Designing a minibinder against FMN reductase NtaB

The target is the FMN reductase (NADH) NtaB from Pseudomonadota.

Target sequence: MHAATPSAIDRRQLRDVFGTYITGVAVITTLDAEGRPCGVTANSFSSVSLDPPLVLWSQALNARSFPAFSRHERFVVNVLAKHQRELSQRFATPGADKFAGVDCRPGLGGLPILADCCAHFECRKVTTWPGGDHAVFLGLIERFERSAAEGLAFGGGRYLVTRAHAEAAGAPG

Starting binder sequence: SEDEEFEEWAQLHVEIIEHFRRKAEEYRKAGNPEKAKFYAMLEKAVKESLAQMREEYRERKARQQ

Folding the sequences together gives this model.
Amino acid sequence: MHAATPSAIDRRQLRDVFGTYITGVAVITTLDAEGRPCGVTANSFSSVSLDPPLVLWSQALNARSFPAFSRHERFVVNVLAKHQRELSQRFATPGADKFAGVDCRPGLGGLPILADCCAHFECRKVTTWPGGDHAVFLGLIERFERSAAEGLAFGGGRYLVTRAHAEAAGAPG
Amino acid sequence: SEDEEFEEWAQLHVEIIEHFRRKAEEYRKAGNPEKAKFYAMLEKAVKESLAQMREEYRERKARQQ
């Protein structure tokens, strides 16, 4: 048996297989060294712990905003609502002025909190781990809020909406 | 210009390489070899990413003349 080498793995196929895992969608926000807002769409957000209250997400090392997220002590996870597909696309696309016309307010440390999301988590970055061609950011939640909005989903390379699964009829308690 | 935009992006990565190097040293001096190892690995990974970014840029510009 031979362990797979990097050249033996089809990266396009691997990405397609990763895509079978349905996720929510978030825009992660912070500030750059000049105090300007930065943001990037991510579907790598995950809860980690309730006590202490921890989350994580990962970012490609060659991302335009990677320097900002690497240096700043804080980030906000803005969990997108089902009507916010266009906002997701905006923060997934390279561009000079992602925040033009975007409704947001300052949170802890002045970081942007995006309006109308289904939730946000204001986090202090507590460590960064190497993750191959990505870095993994661990955050301690300092403040969070939830709205009544339903979340946006992503899988198979597509934006999705969700519906609650039907309850099993007649099942004993 | 495109060249100026690329060099600004590359310079930010140089600064992050230095940031990670300093964090690795700080944790080493503080007696935390596990975190020092994390940041040393990050420093190396960003160096490799930057080298690849520069090579890809040169190749693209060479095709454009």

All structures and effects on binding here are computed rather than measured, and each verdict reflects how a structure prediction model rates the interface.

Round 1. The starting binder is the first template, and E5D/L12V/F38M is expected to reduce its affinity. In the template, E5 grazes target R64, L12 rests on target P67, and F38 lies against target W129 and P130. The variant cannot be placed reliably, so there are no new contacts to compare and no single swap to blame. The template is unchanged.

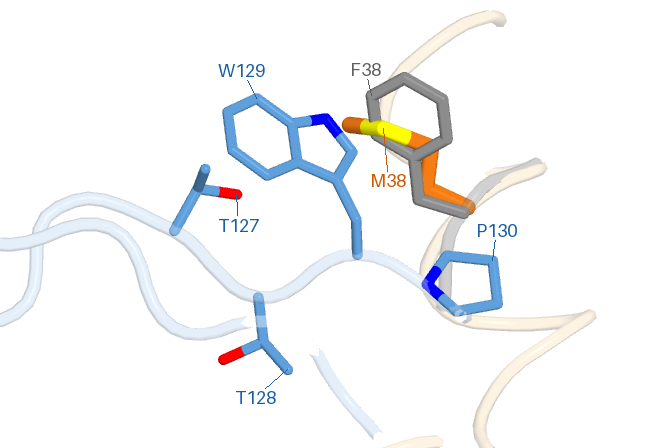
Binder swap F38M beside target T127, T128, W129 and P130, with the old side chain gray, the new one orange and target residues blue. Each close-up shows one of several predicted models, with close polar atoms joined by dashes; the discussion ignores those that don't recur across predictions.

Round 2. S49V, in the binder's second helix, is predicted to boost binding. Serine sits against target L61, whereas valine reaches both L61 and N62. A branched, nonpolar side chain probably suits the neighboring leucine better than a small hydroxyl does. This variant becomes the template.

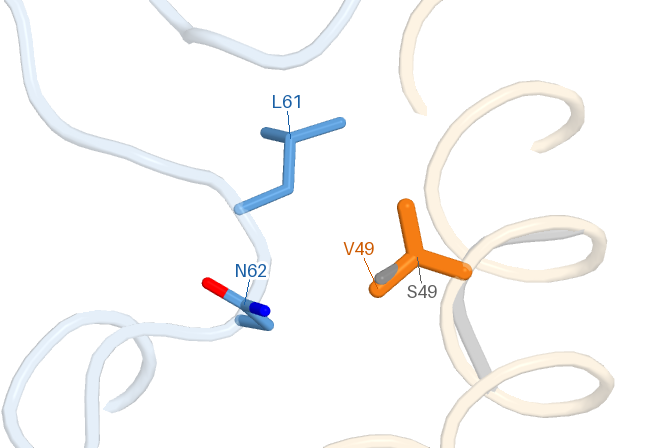
Binder swap S49V with target L61 and N62.

Round 3. I16T/M41Q gives a better predicted binder, and both swaps carry forward. On the first helix, I16 leans on target P67 and S70, while T16 only brushes these and F66. On the second, Q41 keeps methionine's contact with target P130. Binder H19 also gains a contact with target R71. The smaller threonine may let the helix settle differently, but neither swap is tested alone.

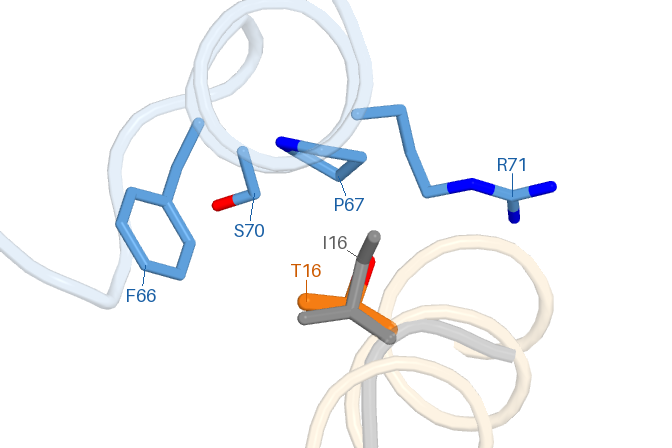
Binder swap I16T near target F66, P67, S70 and R71.

Round 4. With E15V/F20S/V46I, the design is a far poorer predicted binder, so the template stands. Beforehand, E15 skims target R71, F20 meets target F66 and S70, and V46 also touches that F66. Afterward, no dependable binding arrangement emerges. Losing the ring at binder position 20 is a plausible cause, although the other swaps could contribute.

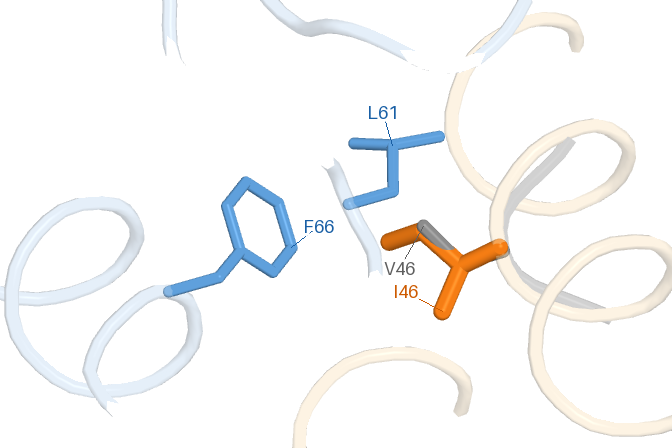
Binder swap V46I with target L61 and F66.

Round 5. F20Y is expected to enhance affinity and joins the template. Like phenylalanine, tyrosine lies against target F66 and S70, so the contact partners alone do not explain the gain. It may help to keep the ring for packing while adding a hydroxyl suited to a partly polar surface.

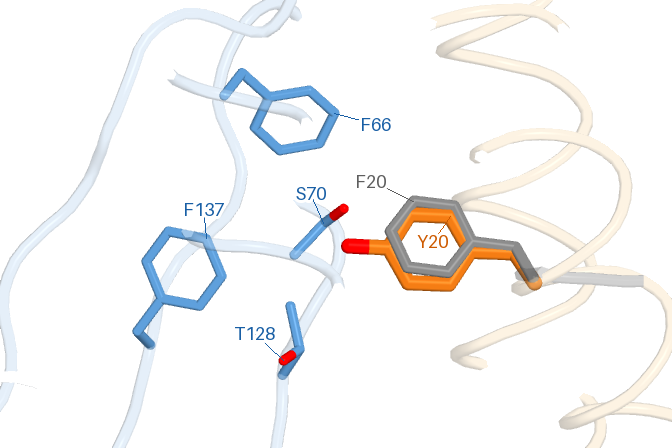
Binder swap F20Y among target F66, S70, T128 and F137.

Round 6. Y20F/F38P/L42A is predicted to diminish binding sharply and is dropped. In the template, Y20 covers target F66 and S70, F38 covers target W129 and P130, and L42 spans target T128 through P130. The variant has no trustworthy placement. Each swap is suspect: Y20F undoes the preceding gain, proline tends to break a helix, and alanine removes most of leucine's nonpolar surface.

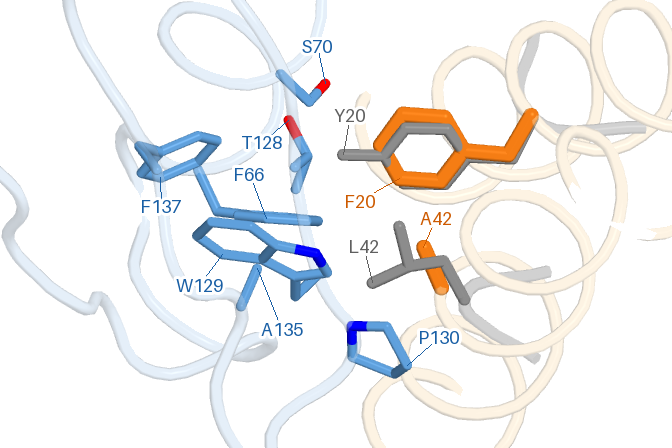
Binder swaps Y20F and L42A, overlaid on the template's pose, with target F66, S70, T128, W129, P130, A135 and F137.

Round 7. E15H, on the first helix, makes a poorer predicted binder and is not kept. Both side chains make only glancing contact with target R71, and the variant gains a hydrogen bond from binder K35 to the backbone of target V126. These contacts do not account for the decline, though glutamate may offer a longer-range attraction to the arginine that histidine lacks.

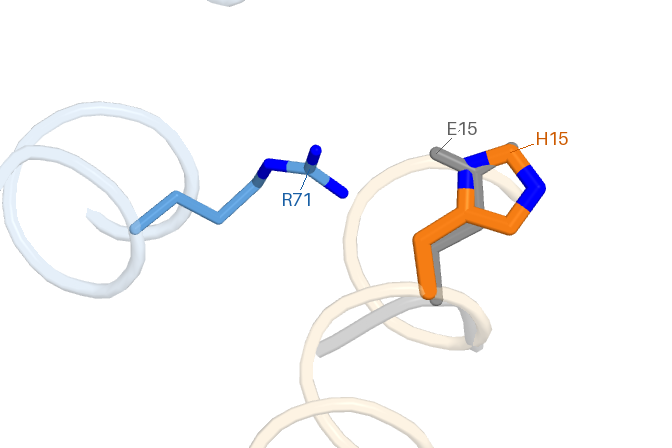
Binder swap E15H beside target R71.

Round 8. Y20V is expected to reduce affinity greatly, so tyrosine stays. Its ring lies against target F66 and S70, whereas valine scarcely reaches S70. The second helix suffers too: binder Y39 loses its hydrogen bond to the target T128 backbone, and binder L42 loses its packing against target W129 and P130. This single swap suggests that a large ring at position 20 helps seat both helices.

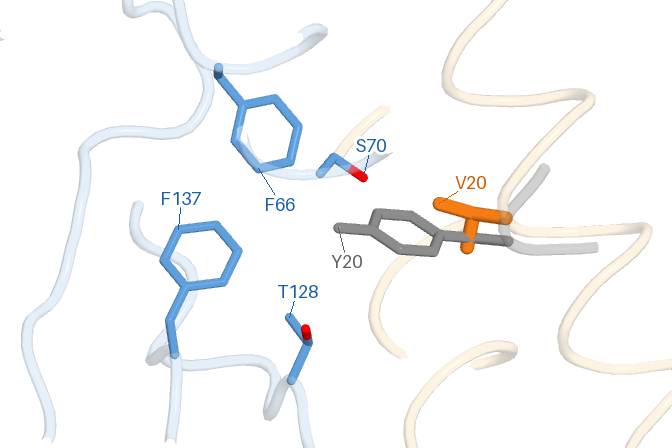
Binder swap Y20V with target F66, S70, T128 and F137.

Round 9. E15Q/F38H/L42F yields a much poorer predicted binder, and the template holds. Binder position 15 still grazes target R71, and H38 keeps target W129 but gives up P130. F42 retains leucine's partners and adds target A135, yet binder Y39 loses both its packing and its backbone hydrogen bond at target T128. The bulkier F42 might displace Y39, but its effect cannot be separated from the others, including the lost charge at position 15.

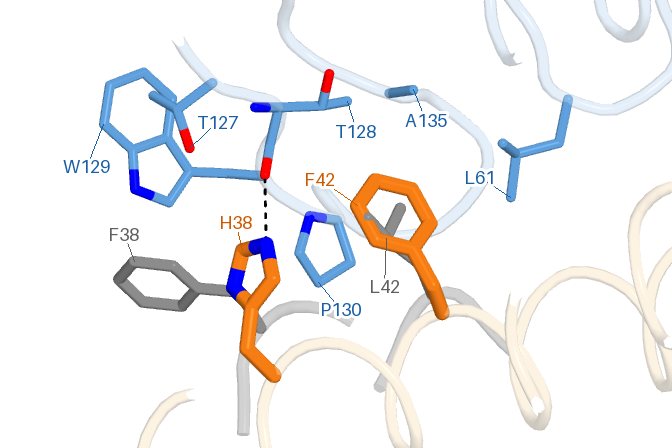
Binder swaps L42F and F38H near target L61, T127, T128, W129, P130 and A135.

Round 10. E34I/F38G/A45D, all on the second helix, is predicted to boost binding and becomes the template. Binder position 34 has no consistent target contact before or after. G38 gives up the ring's packing on target W129 and P130, leaving only a faint touch on P130. D45 brushes target L61 and G132, as alanine does, and also P130. The contacts offer no clear explanation, and no one swap can take the credit.

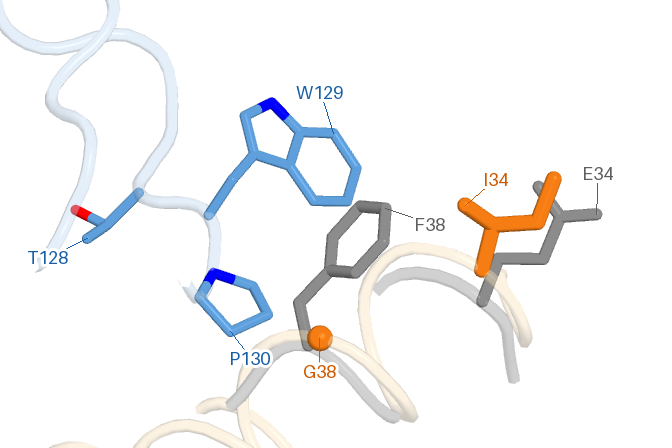
Binder swaps F38G and E34I with target T128, W129 and P130.

Round 11. K35F/L42V leaves predicted binding about the same and is not adopted. K35 only skims target V126 and T127, while F35 settles on target W129. V42 keeps target T128, W129 and P130 but loses A135, which leucine reaches in this template. Binder Y20 also picks up target T128. Gains and losses may cancel, or each may matter little.

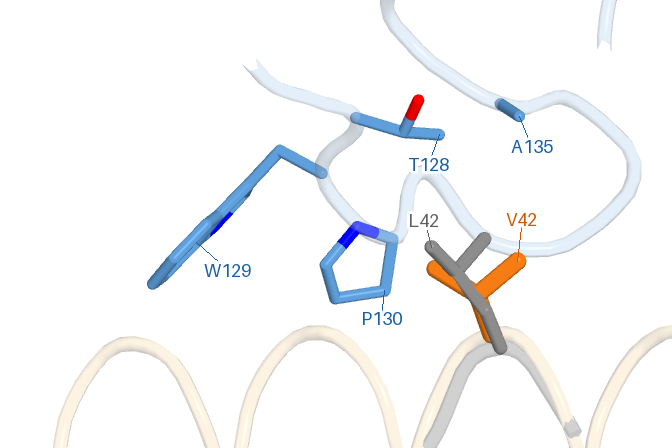
Binder swap L42V against target T128, W129, P130 and A135.

Round 12. On the first helix, L12Y/H13L/T16V is expected to reduce affinity, so it is set aside. Y12 keeps leucine's contact with target P67, and V16 extends threonine's packing in this template from target F66 to P67 and S70. However, H13 donates a hydrogen bond to the target L61 backbone and rests on P67, whereas L13 only grazes that area. Leucine's side chain cannot make this bond, a likely but unproven reason for the loss.

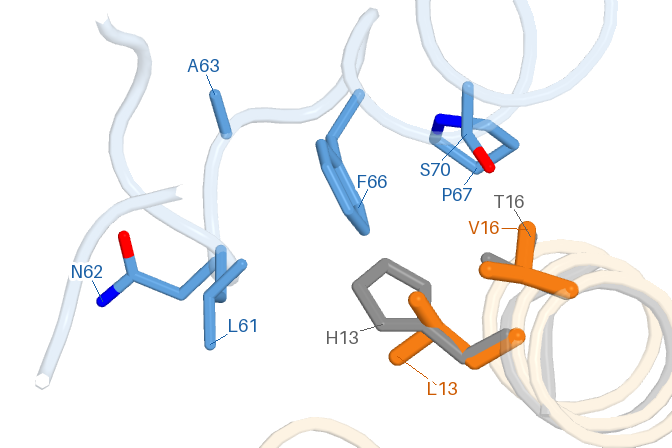
Binder swaps T16V and H13L among target L61, N62, A63, F66, P67 and S70.

Round 13. After G38M, expected affinity is essentially unchanged, and the template keeps glycine. Methionine lies against target W129 and P130, where glycine hardly reaches P130. Meanwhile, binder Y39 loses its packing on target T128, and binder L42 loses target A135. Filling this space seems to trade one set of contacts for another.

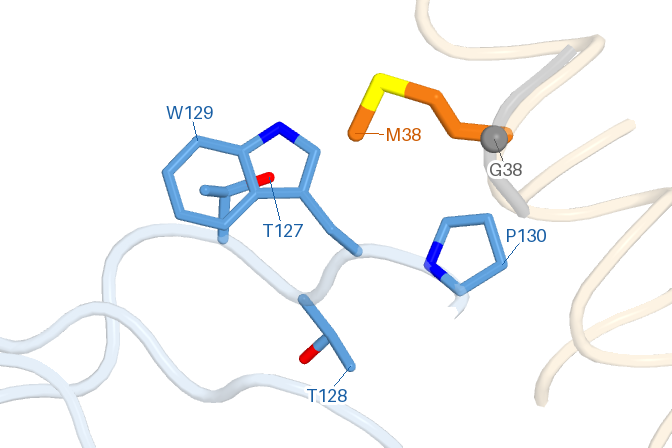
Binder swap G38M beside target T127, T128, W129 and P130.

Round 14. K35R makes no appreciable difference to predicted binding, and lysine stays. Arginine rests on target T127, whereas lysine only brushes V126 and T127. The charge is conserved, and the added contact is probably too peripheral to matter.

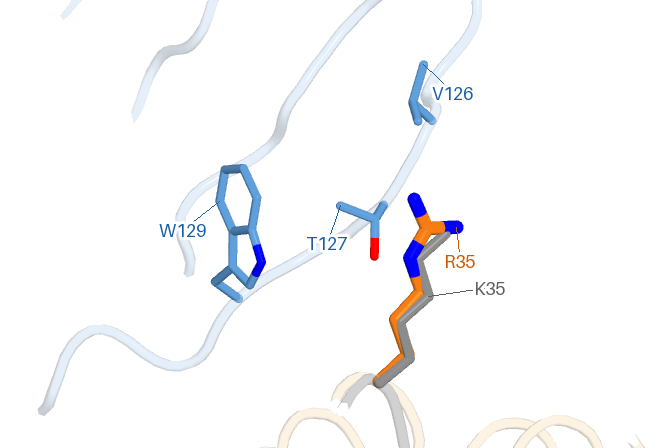
Binder swap K35R with target V126, T127 and W129.

Round 15. L42E is predicted to diminish binding severely and is rejected. Leucine nestles among target T128, W129, P130 and A135, while the glutamate variant finds no convincing position on the target. The likely reason is the cost of pulling a charged group out of water onto a largely nonpolar patch.

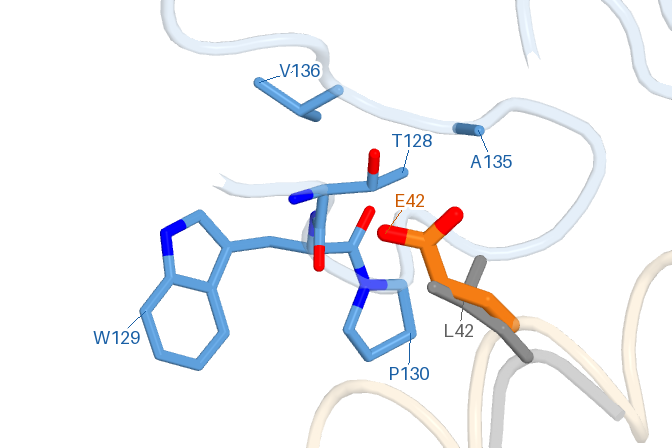
Binder swap L42E, overlaid on the template's pose, with target T128, W129, P130, A135 and V136.

Round 16. L12V/Y39L/V49W is a far poorer predicted binder and is not retained. In the template, L12 contacts target P67, V49 contacts target L61 and N62, and Y39 rests on target T128 while hydrogen bonding to its backbone and to T127. The variant's placement is too uncertain to read. Leucine lacks tyrosine's hydroxyl and tryptophan may crowd the target loop, but shortening L12 could also contribute.

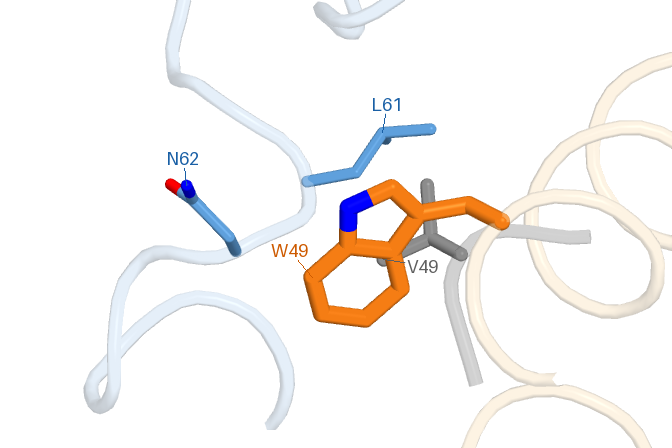
Binder swap V49W beside target L61 and N62.

The best design is the template from round 10, which carries I16T/F20Y/E34I/F38G/M41Q/A45D/S49V. It is a far better predicted binder than the start, and its interface is modelled with confidence.

Final binder sequence: SEDEEFEEWAQLHVETIEHYRRKAEEYRKAGNPIKAKGYAQLEKDVKEVLAQMREEYRERKARQQ

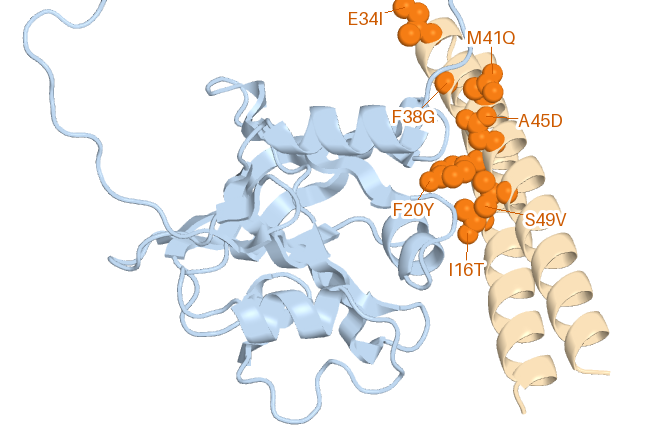
The whole final complex, with the target pale blue, the binder pale orange and side chains that differ from the start as orange spheres.

On the binder's first helix, the predictions favor an aromatic ring at position 20, with tyrosine the best tried. In the final model it lies on target F66 and hydrogen bonds to S70. Binder H13 and H19 hydrogen bond to the backbones of target L61 and S70, respectively. Around them, binder W9 covers target N62 and R64, L12 covers target P67, and T16 meets target F66. Glutamate is preferred over histidine at binder position 15, near target R71.

On the second helix, the predictions favor an aliphatic side chain at position 42, facing target T128 through P130 and A135, and valine over serine at 49, against target L61 and N62. Binder Y39 supplies hydrogen bonds to the target strand at T127 and T128, while binder Q41, V46 and M53 complete the packing. Extra contact from binder positions 35 and 38 brings no evident predicted benefit. The clearest things to avoid are a small side chain at 20 and a negative charge at 42. Proline at 38, large rings at 42 or 49, valine at 12, and replacement of H13 or Y39 also look unfavorable, though each is seen only alongside other swaps.